The target is an HTH domain-containing protein from Clostridium.

Target sequence: MALTFTKRKEEIYNFIVEYRDEYGFPPSVREIGDKVNIKSTSTVHQHLHSLERLGYIKIFKAVPRGIQVLERPKDK

Starting antibody Fv, numbered sequentially along each chain: VH: QVQLVQSGAEVKKPGSSVKVSCKASGYTFTDYKMHWVRQAPGQGLEWMGWIFAGDGDTQYNEKFKGRVTITADKSTSTAYMELSSLRSEDTAVYYCARLFYPDRYWGQGTTVTVSS VL: DIQMTQSPSSLSASVGDRVTITCKASQNIIFTLAWYQQKPGKAPKSLISSASSLQSGVPSRFSGSGSGTDFTLTISSLQPEDFATYFCQQRRNSLLTFGQGTKVEIK

Folding the sequences together gives this model.
Amino acid sequence: MALTFTKRKEEIYNFIVEYRDEYGFPPSVREIGDKVNIKSTSTVHQHLHSLERLGYIKIFKAVPRGIQVLERPKDK
Amino acid sequence: QVQLVQSGAEVKKPGSSVKVSCKASGYTFTDYKMHWVRQAPGQGLEWMGWIFAGDGDTQYNEKFKGRVTITADKSTSTAYMELSSLRSEDTAVYYCARLFYPDRYWGQGTTVTVSS
Amino acid sequence: DIQMTQSPSSLSASVGDRVTITCKASQNIIFTLAWYQQKPGKAPKSLISSASSLQSGVPSRFSGSGSGTDFTLTISSLQPEDFATYFCQQRRNSLLTFGQGTKVEIK
């Protein structure tokens, strides 16, 4: 199967949304990595920054669980 | 392993109430929402609401207009759904479900029949 | 509220056929869609989360795709145990919405 990066962004975004809906706060980077079987935190961060650039989330540096889901992604 | 075991089938008259139980095991009951979903004969799934067992917070489908009450007993790891002012269209199979990572789990279903 | 519309409502197919079921959301839901299988008299079984992620123990002949408003469940080679009703499900702000279902029957 060839579309692992696109599939990973889908998995990560849905997990962030589902986690926040379940608990009222977003998952940690480590919990995201565990969910999608990515051990490298730098790789998880790369995906998160891609989602931020696409307008799906906002990342707050130096904040534990510093991920905010955006209601209206910037998109045409 | 995670199990959701529901109470047995009920036959009720219009205007009465029914209370269905869902006993959870194999996970920390207070860490998850428990959803209730029903299915009328030959029809699709209809979400009724959820409870977060840890703090008792709930959310309900507006369709039921205060006829549904969802509760939880932490000491027995059991969730309850009570539907009042029953009508014939409330005849359905009622499911409890945990619908969050790592896996989704459903109870076996409880048939509630409302007939005169 | 978001409405989920499945197509078709039912279909007839033979073992070995490729089956495609669609689910359309009334609003952009991005990737927040799940697929369930339900056999008569049984509780639903989760197949796919996040539009395309297979749940553990689900055969690889099942696949999901799509984003935004249009989503597809595909069974690449239908097996006898796959004759069932399939539902999509969306979550938004902890509200769950199900499609009306697609019944896959033996031809």

All structures and outcomes here are predictions of how well an interface forms, and none has been tested experimentally.

The first mutant, heavy Y32->Q/heavy F100->A/light S53->T, is predicted to destabilize the complex severely. Heavy F100, in CDR-H3, lies against target E18, Y19, E22 and Y23, a stretch of helix that alanine could hardly cover. Heavy Y32 only grazes the target, while light S53 hydrogen-bonds to its E11. The mutant cannot be placed reliably, so the lost phenylalanine is only a suspect.

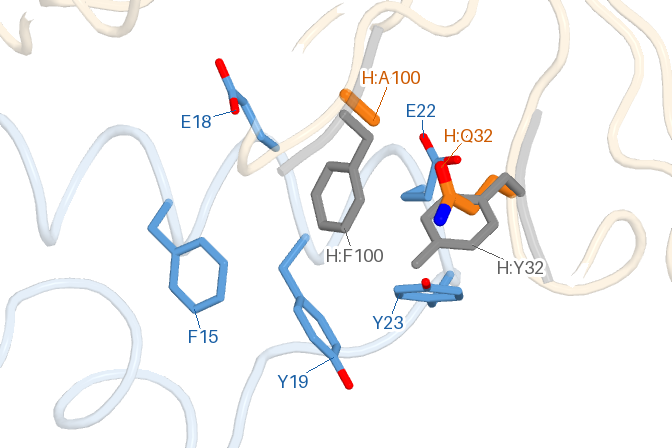
Heavy F100->A and Y32->Q near target E18, Y19, E22 and Y23, with old side chains gray, new ones orange and target residues blue. These views use one predicted model apiece and draw its polar contacts as dashes; the discussion ignores those that don't recur across predictions.

Heavy K33->M/heavy F100->M/light F31->Y also falls far short in silico, with no dependable pose. Methionine lacks the amine that heavy K33, in CDR-H1, offers the backbone of target D21, and at heavy 100 it replaces a flat ring with a flexible chain. Light F31, against target E10 and Y13, gains a hydroxyl. Any of these could be responsible.

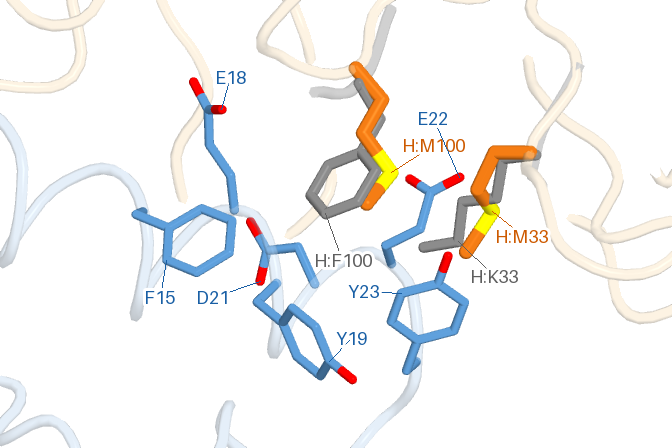
Heavy F100->M and K33->M near target E18, Y19, D21, E22 and Y23.

With heavy Y101->R/light I30->V/light S94->R, predicted affinity is much lower. Heavy Y101 rests against target F15 and K35, where arginine might be repelled by the lysine. Light I30 sits among target Y13, Y56 and P73, and light S94 hydrogen-bonds to the backbone of target D21, a short reach for arginine. No clear pose emerges to test these ideas.

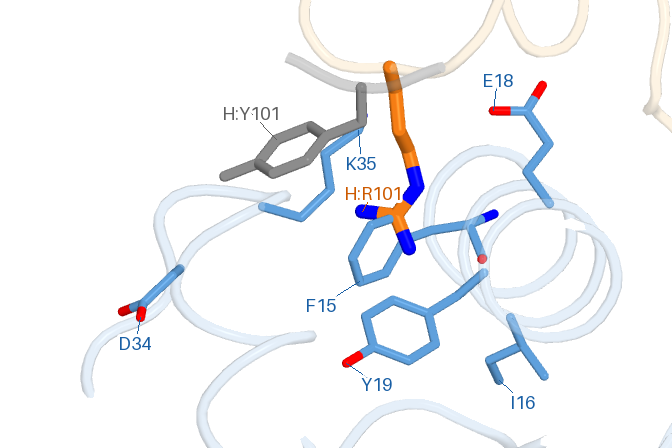
Heavy Y101->R near target F15, E18 and K35.

Heavy D55->N/heavy D103->E/light I30->F underperforms in silico, and its binding mode is uncertain. Neither aspartate has a lasting contact with the target. That draws attention to light 30 in CDR-L1, where a phenyl ring may be too bulky for the patch formed by target Y13, Y56 and P73.

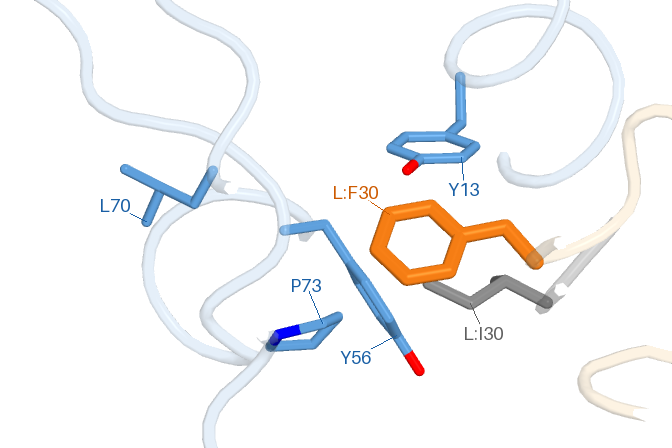
Light I30->F near target Y13, Y56, L70 and P73.

The combination heavy Y101->H/light I30->Y/light R91->E is predicted to be harmful and yields no trustworthy pose. It shrinks the ring facing target F15 and K35 and again puts an aromatic at light 30. It also reverses the charge of light R91, which touches target D21, so repulsion between acids is plausible.

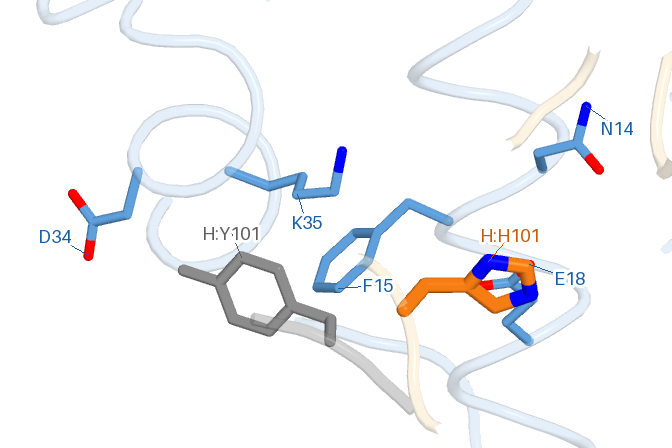
Heavy Y101->H near target F15, E18 and K35.

Heavy L99->N/light I30->V/light R92->L is predicted to stabilize the complex and becomes the current lead. Heavy N99 brings a polar group just within reach of target E18, where leucine made no lasting contact. Light V30 keeps target Y13 and Y56, exchanging P73 for R72, and light 92 moves from skimming target E71 to skimming V17 and D21. Heavy F100 and Y101 also gain contacts along the helix, including a hydrogen bond from the Y101 backbone to target E18. The gain may come from better seating of CDR-H3, though no single mutation can be credited.

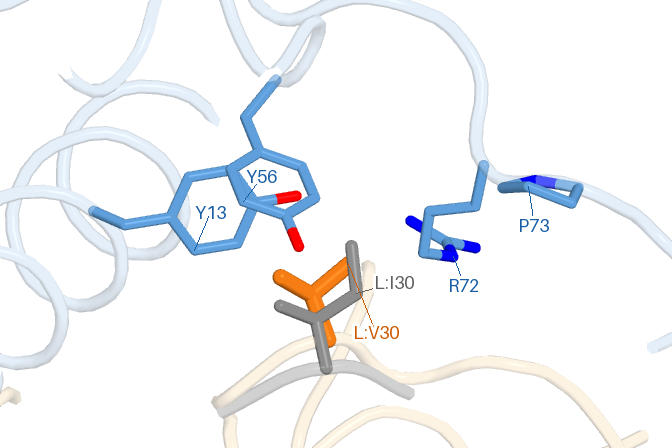
Light I30->V near target Y13, Y56, R72 and P73.

On this background, heavy K33->L/heavy Y101->L/heavy R104->Y is predicted to be very harmful, leaving the pose unresolved. It removes the amine that bonds to the target D21 backbone, the ring spread over target E11, N14, F15 and E18, and the salt bridge from heavy R104 to target E18. Together that may be more than the interface can absorb.

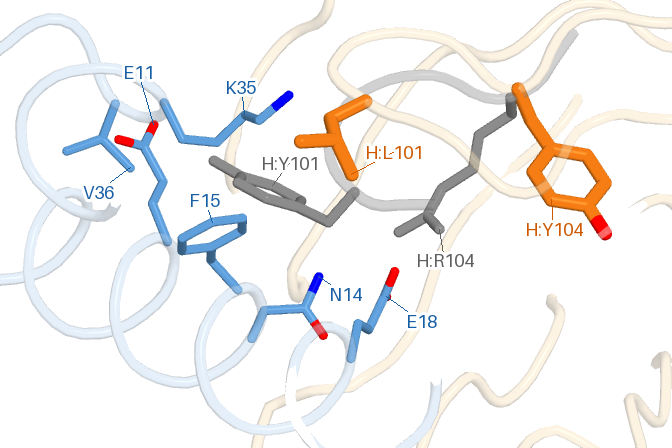
Heavy Y101->L and R104->Y near target E11, N14, F15 and E18.

Heavy K33->L alone gives a much lower predicted affinity and no reliable pose. Lysine here hydrogen-bonds to the target D21 backbone and lies along E22, so its positive charge suits the acidic end of the helix. Leucine offers neither charge nor a side-chain donor, and in this setting nothing appears to compensate.

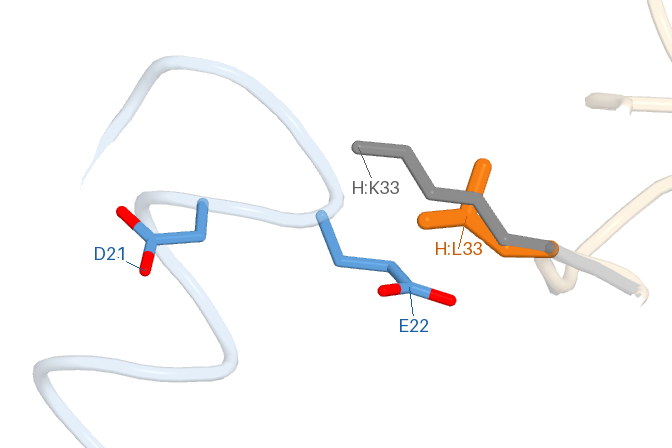
Heavy K33->L near target D21 and E22.

Next, heavy K33->L/heavy F52->H/heavy D57->N outperforms the current lead in silico and replaces it. The pose shifts, and heavy L33 now nestles against target D21 through G24, with a main-chain hydrogen bond to E22. Heavy H35 takes over the bond to the target D21 backbone, and heavy Y32 settles against target E22 and Y23. Meanwhile heavy D31 loses its bond to target Y23, and heavy F100 leaves F15 and E18.

In CDR-H2, heavy H52 only brushes target Y23 and F25, whereas phenylalanine leaned on Y23, and heavy 57 stays out of contact. One or both of these mutations presumably permit the new arrangement, since the same leucine is costly without them.

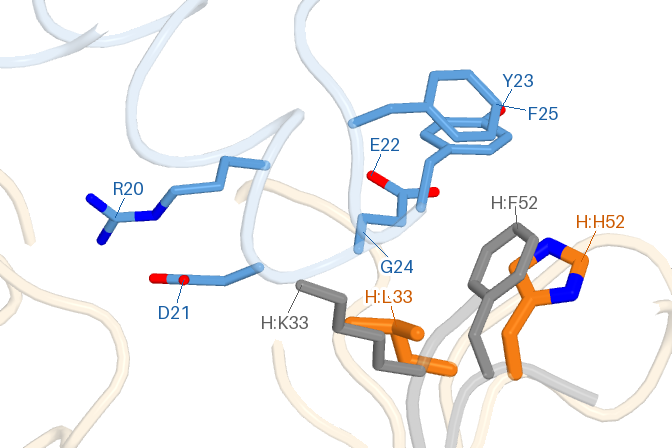
Heavy K33->L and F52->H near target D21 through F25, with the old binder laid onto the new pose.

Heavy L33->F/heavy R98->E/light N93->K is predicted to destabilize this complex greatly, and no convincing pose remains. Heavy R98 forms a salt bridge with target E22, so glutamate would turn attraction into repulsion. The mutant also enlarges the closely fitted heavy L33 and alters light N93 beside target E71, so the charge reversal cannot take all the blame.

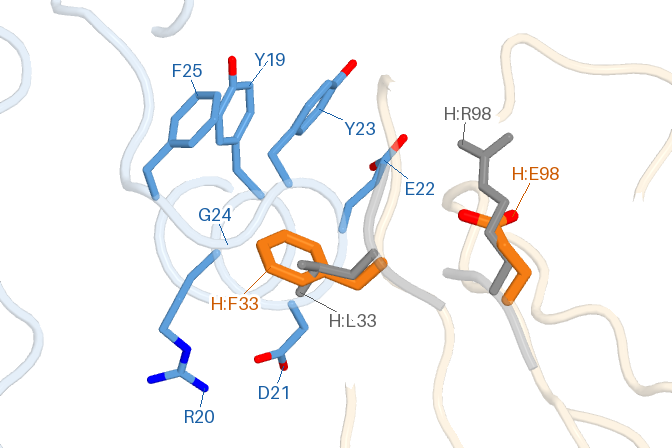
Heavy L33->F and R98->E near target D21, E22, Y23 and G24.

Predicted affinity is also far lower for heavy N99->L/light S94->R/light L96->I. Heavy N99 now lies against target D21 and E22, polar surroundings that should suit an amide better than leucine. Light S94 just reaches target R20, where another arginine could be repelled, and isoleucine reshapes the contact of light 96 with target D21. Without a credible pose, these remain guesses.

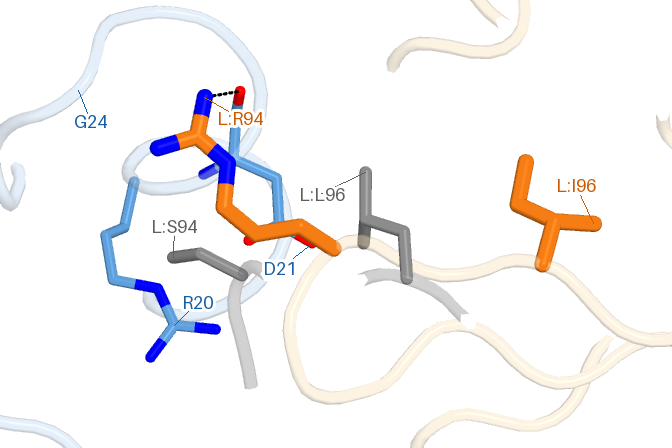
Light S94->R and L96->I near target R20, D21 and G24.

By itself, heavy L33->F underperforms in silico. The ring keeps contact with target G24 but gives up D21, E22 and Y23, including the main-chain bond to E22. Heavy H35 loses its bond to the target D21 backbone and heavy Y101 its bond to N14, while light S50 gains one to E18. Phenylalanine seems too large to let CDR-H1 sit close to the helix end.

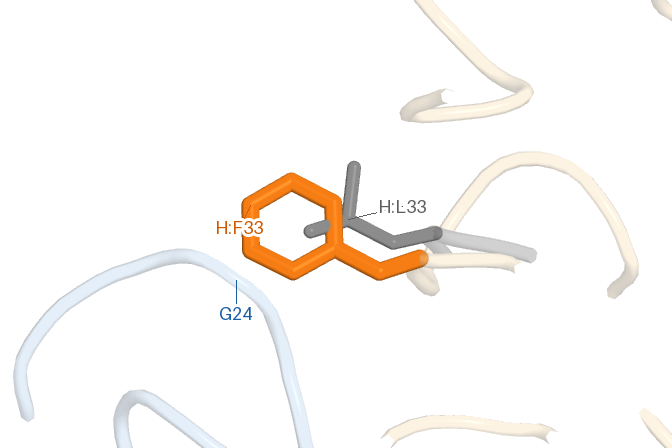
Heavy L33->F near target G24, with the old binder laid onto the new pose.

Heavy D31->N/heavy L33->F/light L92->Y is predicted to be highly harmful, with no settled pose. Beyond the phenylalanine, it changes heavy D31, which scarcely reaches target Y23, and light L92, which touches target E71 and bonds to R20 through its backbone. Tyrosine might crowd that part of CDR-L3, but its effect is not isolated.

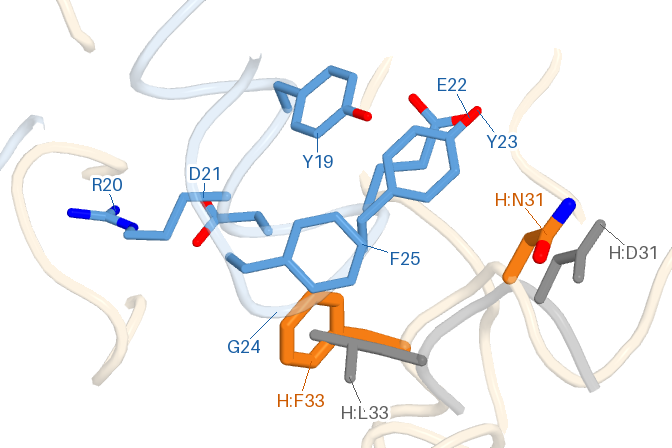
Heavy L33->F and D31->N near target D21, E22, Y23 and G24.

The mutant heavy Y101->F/light V30->I/light T32->F does much worse in silico and cannot be positioned with confidence. Heavy 101 loses the hydroxyl available for its bond to target N14. Light 30 grows slightly against target F5, Y13 and Y56, and light 32 grows considerably against Y13 and V17. Crowding in CDR-L1 is one reasonable explanation.

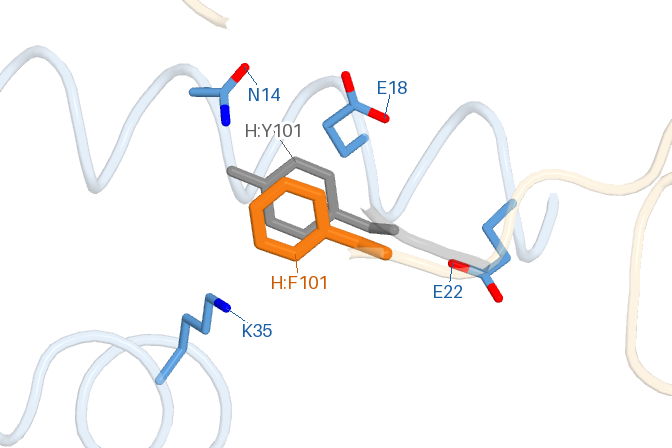
Heavy Y101->F near target N14, E18, E22 and K35.

Heavy D55->N is predicted to be harmless but no help, so it is not carried forward. Neither side chain holds a contact with the target. The bond from heavy Y101 to target N14 disappears at no evident cost, suggesting that it contributes little.

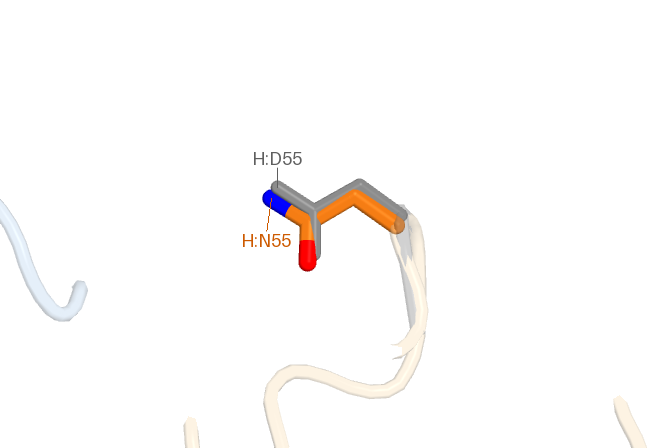
Heavy D55->N, with no target residue close enough to be drawn.

For heavy P102->G/heavy R104->Y/light T32->A, predicted affinity is higher, making this the current lead. Heavy R104 has had no lasting contact in the shifted pose, whereas Y104 lies against target D21 and hydrogen-bonds to it. Heavy N99 gains bonds to target E18 and D21, perhaps because glycine, which just reaches E18, lets CDR-H3 relax. Light A32 withdraws from target Y13 and only grazes V17, while light F31 picks up N14. Heavy Y101 gives up its bond to target N14 and its contact with E18, and heavy L33 loses D21. The richer bonding to the target's acids may outweigh those losses, but the credit belongs to the set.

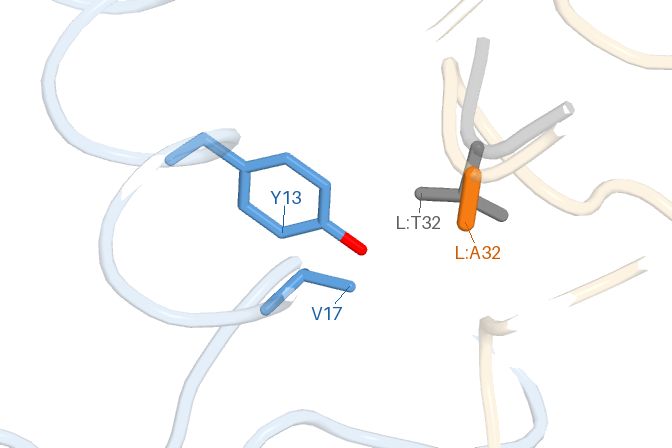
Light T32->A near target Y13 and V17.

Heavy L33->A/heavy N99->G/light F31->Y is predicted to destabilize the complex sharply. Heavy A33 keeps the main-chain bond to target E22 but no longer covers Y23 and G24, and heavy G99 has no side chain to bond to E18 and D21. Light Y31 retains target F5 and E10, trading N14 for L3. The bond from heavy Y104 to target D21 and the salt bridge from light R91 to E18 also vanish. New contacts from heavy W50, heavy H52 and light S49 apparently cannot replace this network.

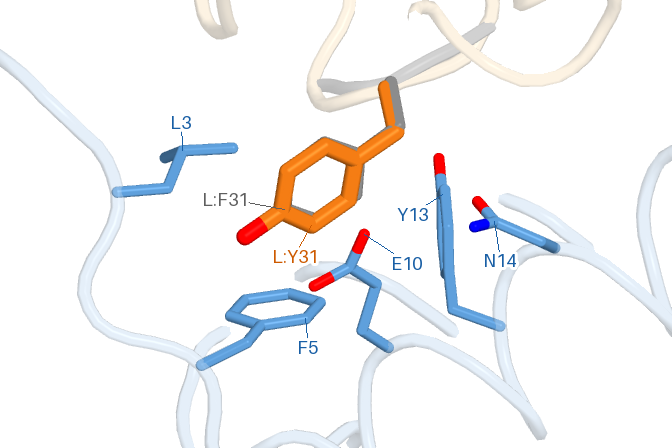
Light F31->Y near target L3, F5, E10 and N14.

Light L95->P is predicted to be helpful and is kept. Neither residue has a lasting target contact, so the effect is probably indirect, with proline stiffening CDR-L3 in a useful shape. Light L92 now meets target P73, light N93 bonds to the backbone of E71, and heavy L33 regains D21. Light V30 and S67 let go of target L3.

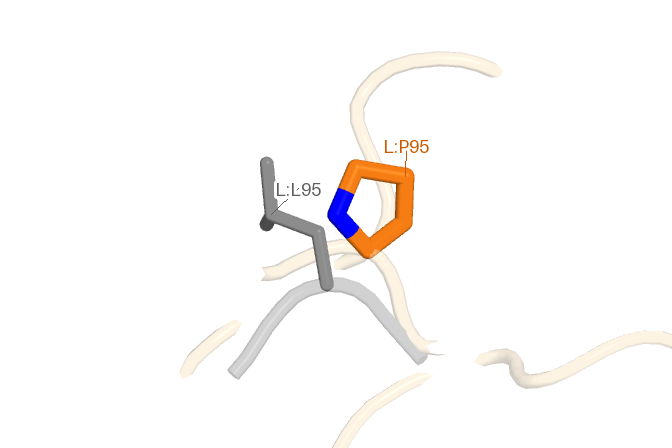
Light L95->P, with no target residue close enough to be drawn.

This last mutant is the best overall, with a confidently modelled interface that far outperforms the starting design in silico. It carries heavy K33->L/F52->H/D57->N/L99->N/P102->G/R104->Y and light I30->V/T32->A/R92->L/L95->P.

Final sequence: VH: QVQLVQSGAEVKKPGSSVKVSCKASGYTFTDYLMHWVRQAPGQGLEWMGWIHAGDGNTQYNEKFKGRVTITADKSTSTAYMELSSLRSEDTAVYYCARNFYGDYYWGQGTTVTVSS VL: DIQMTQSPSSLSASVGDRVTITCKASQNIVFALAWYQQKPGKAPKSLISSASSLQSGVPSRFSGSGSGTDFTLTISSLQPEDFATYFCQQRLNSPLTFGQGTKVEIK

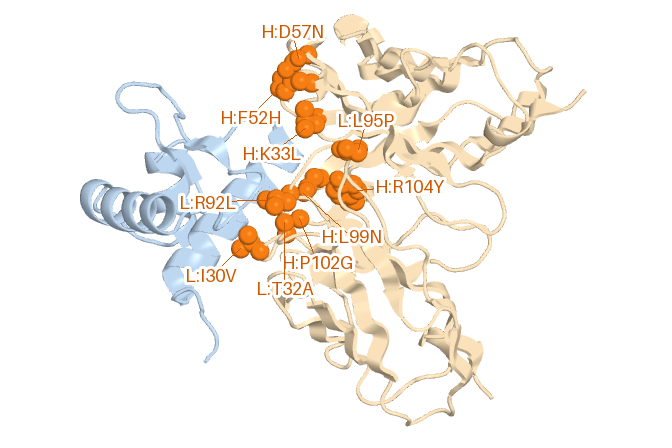
The whole final complex, with the target pale blue, the binder pale orange and side chains that differ from the start as orange spheres.

The predictions favor a binder that surrounds the acidic end of the target's helix with positive charges and hydrogen-bond donors. Heavy R98 pairs with target E22 and light R91 with E18, while heavy N99, Y104 and H35 bond to E18 or to the side chain or backbone of D21. At heavy 33, leucine covers target D21 through G24 and allows a main-chain bond to E22, but it is favored only after the accompanying CDR-H2 changes.

On the light chain, the preference is for compact residues at 30 and 32, with V30 against target F5, Y13, Y56 and P73, and a phenylalanine at 31 against F5, E10 and N14. Proline at light 95 appears to help L92 and N93 reach the target's E71 to P73 loop.

The clearest thing to avoid is phenylalanine at heavy 33. Acids at heavy 98 or light 91, aromatics at light 30 or 32, arginine at light 94, loss of the heavy N99 amide and replacement of heavy F100 or Y101 all accompany poorer predictions too, although each is seen only alongside other mutations.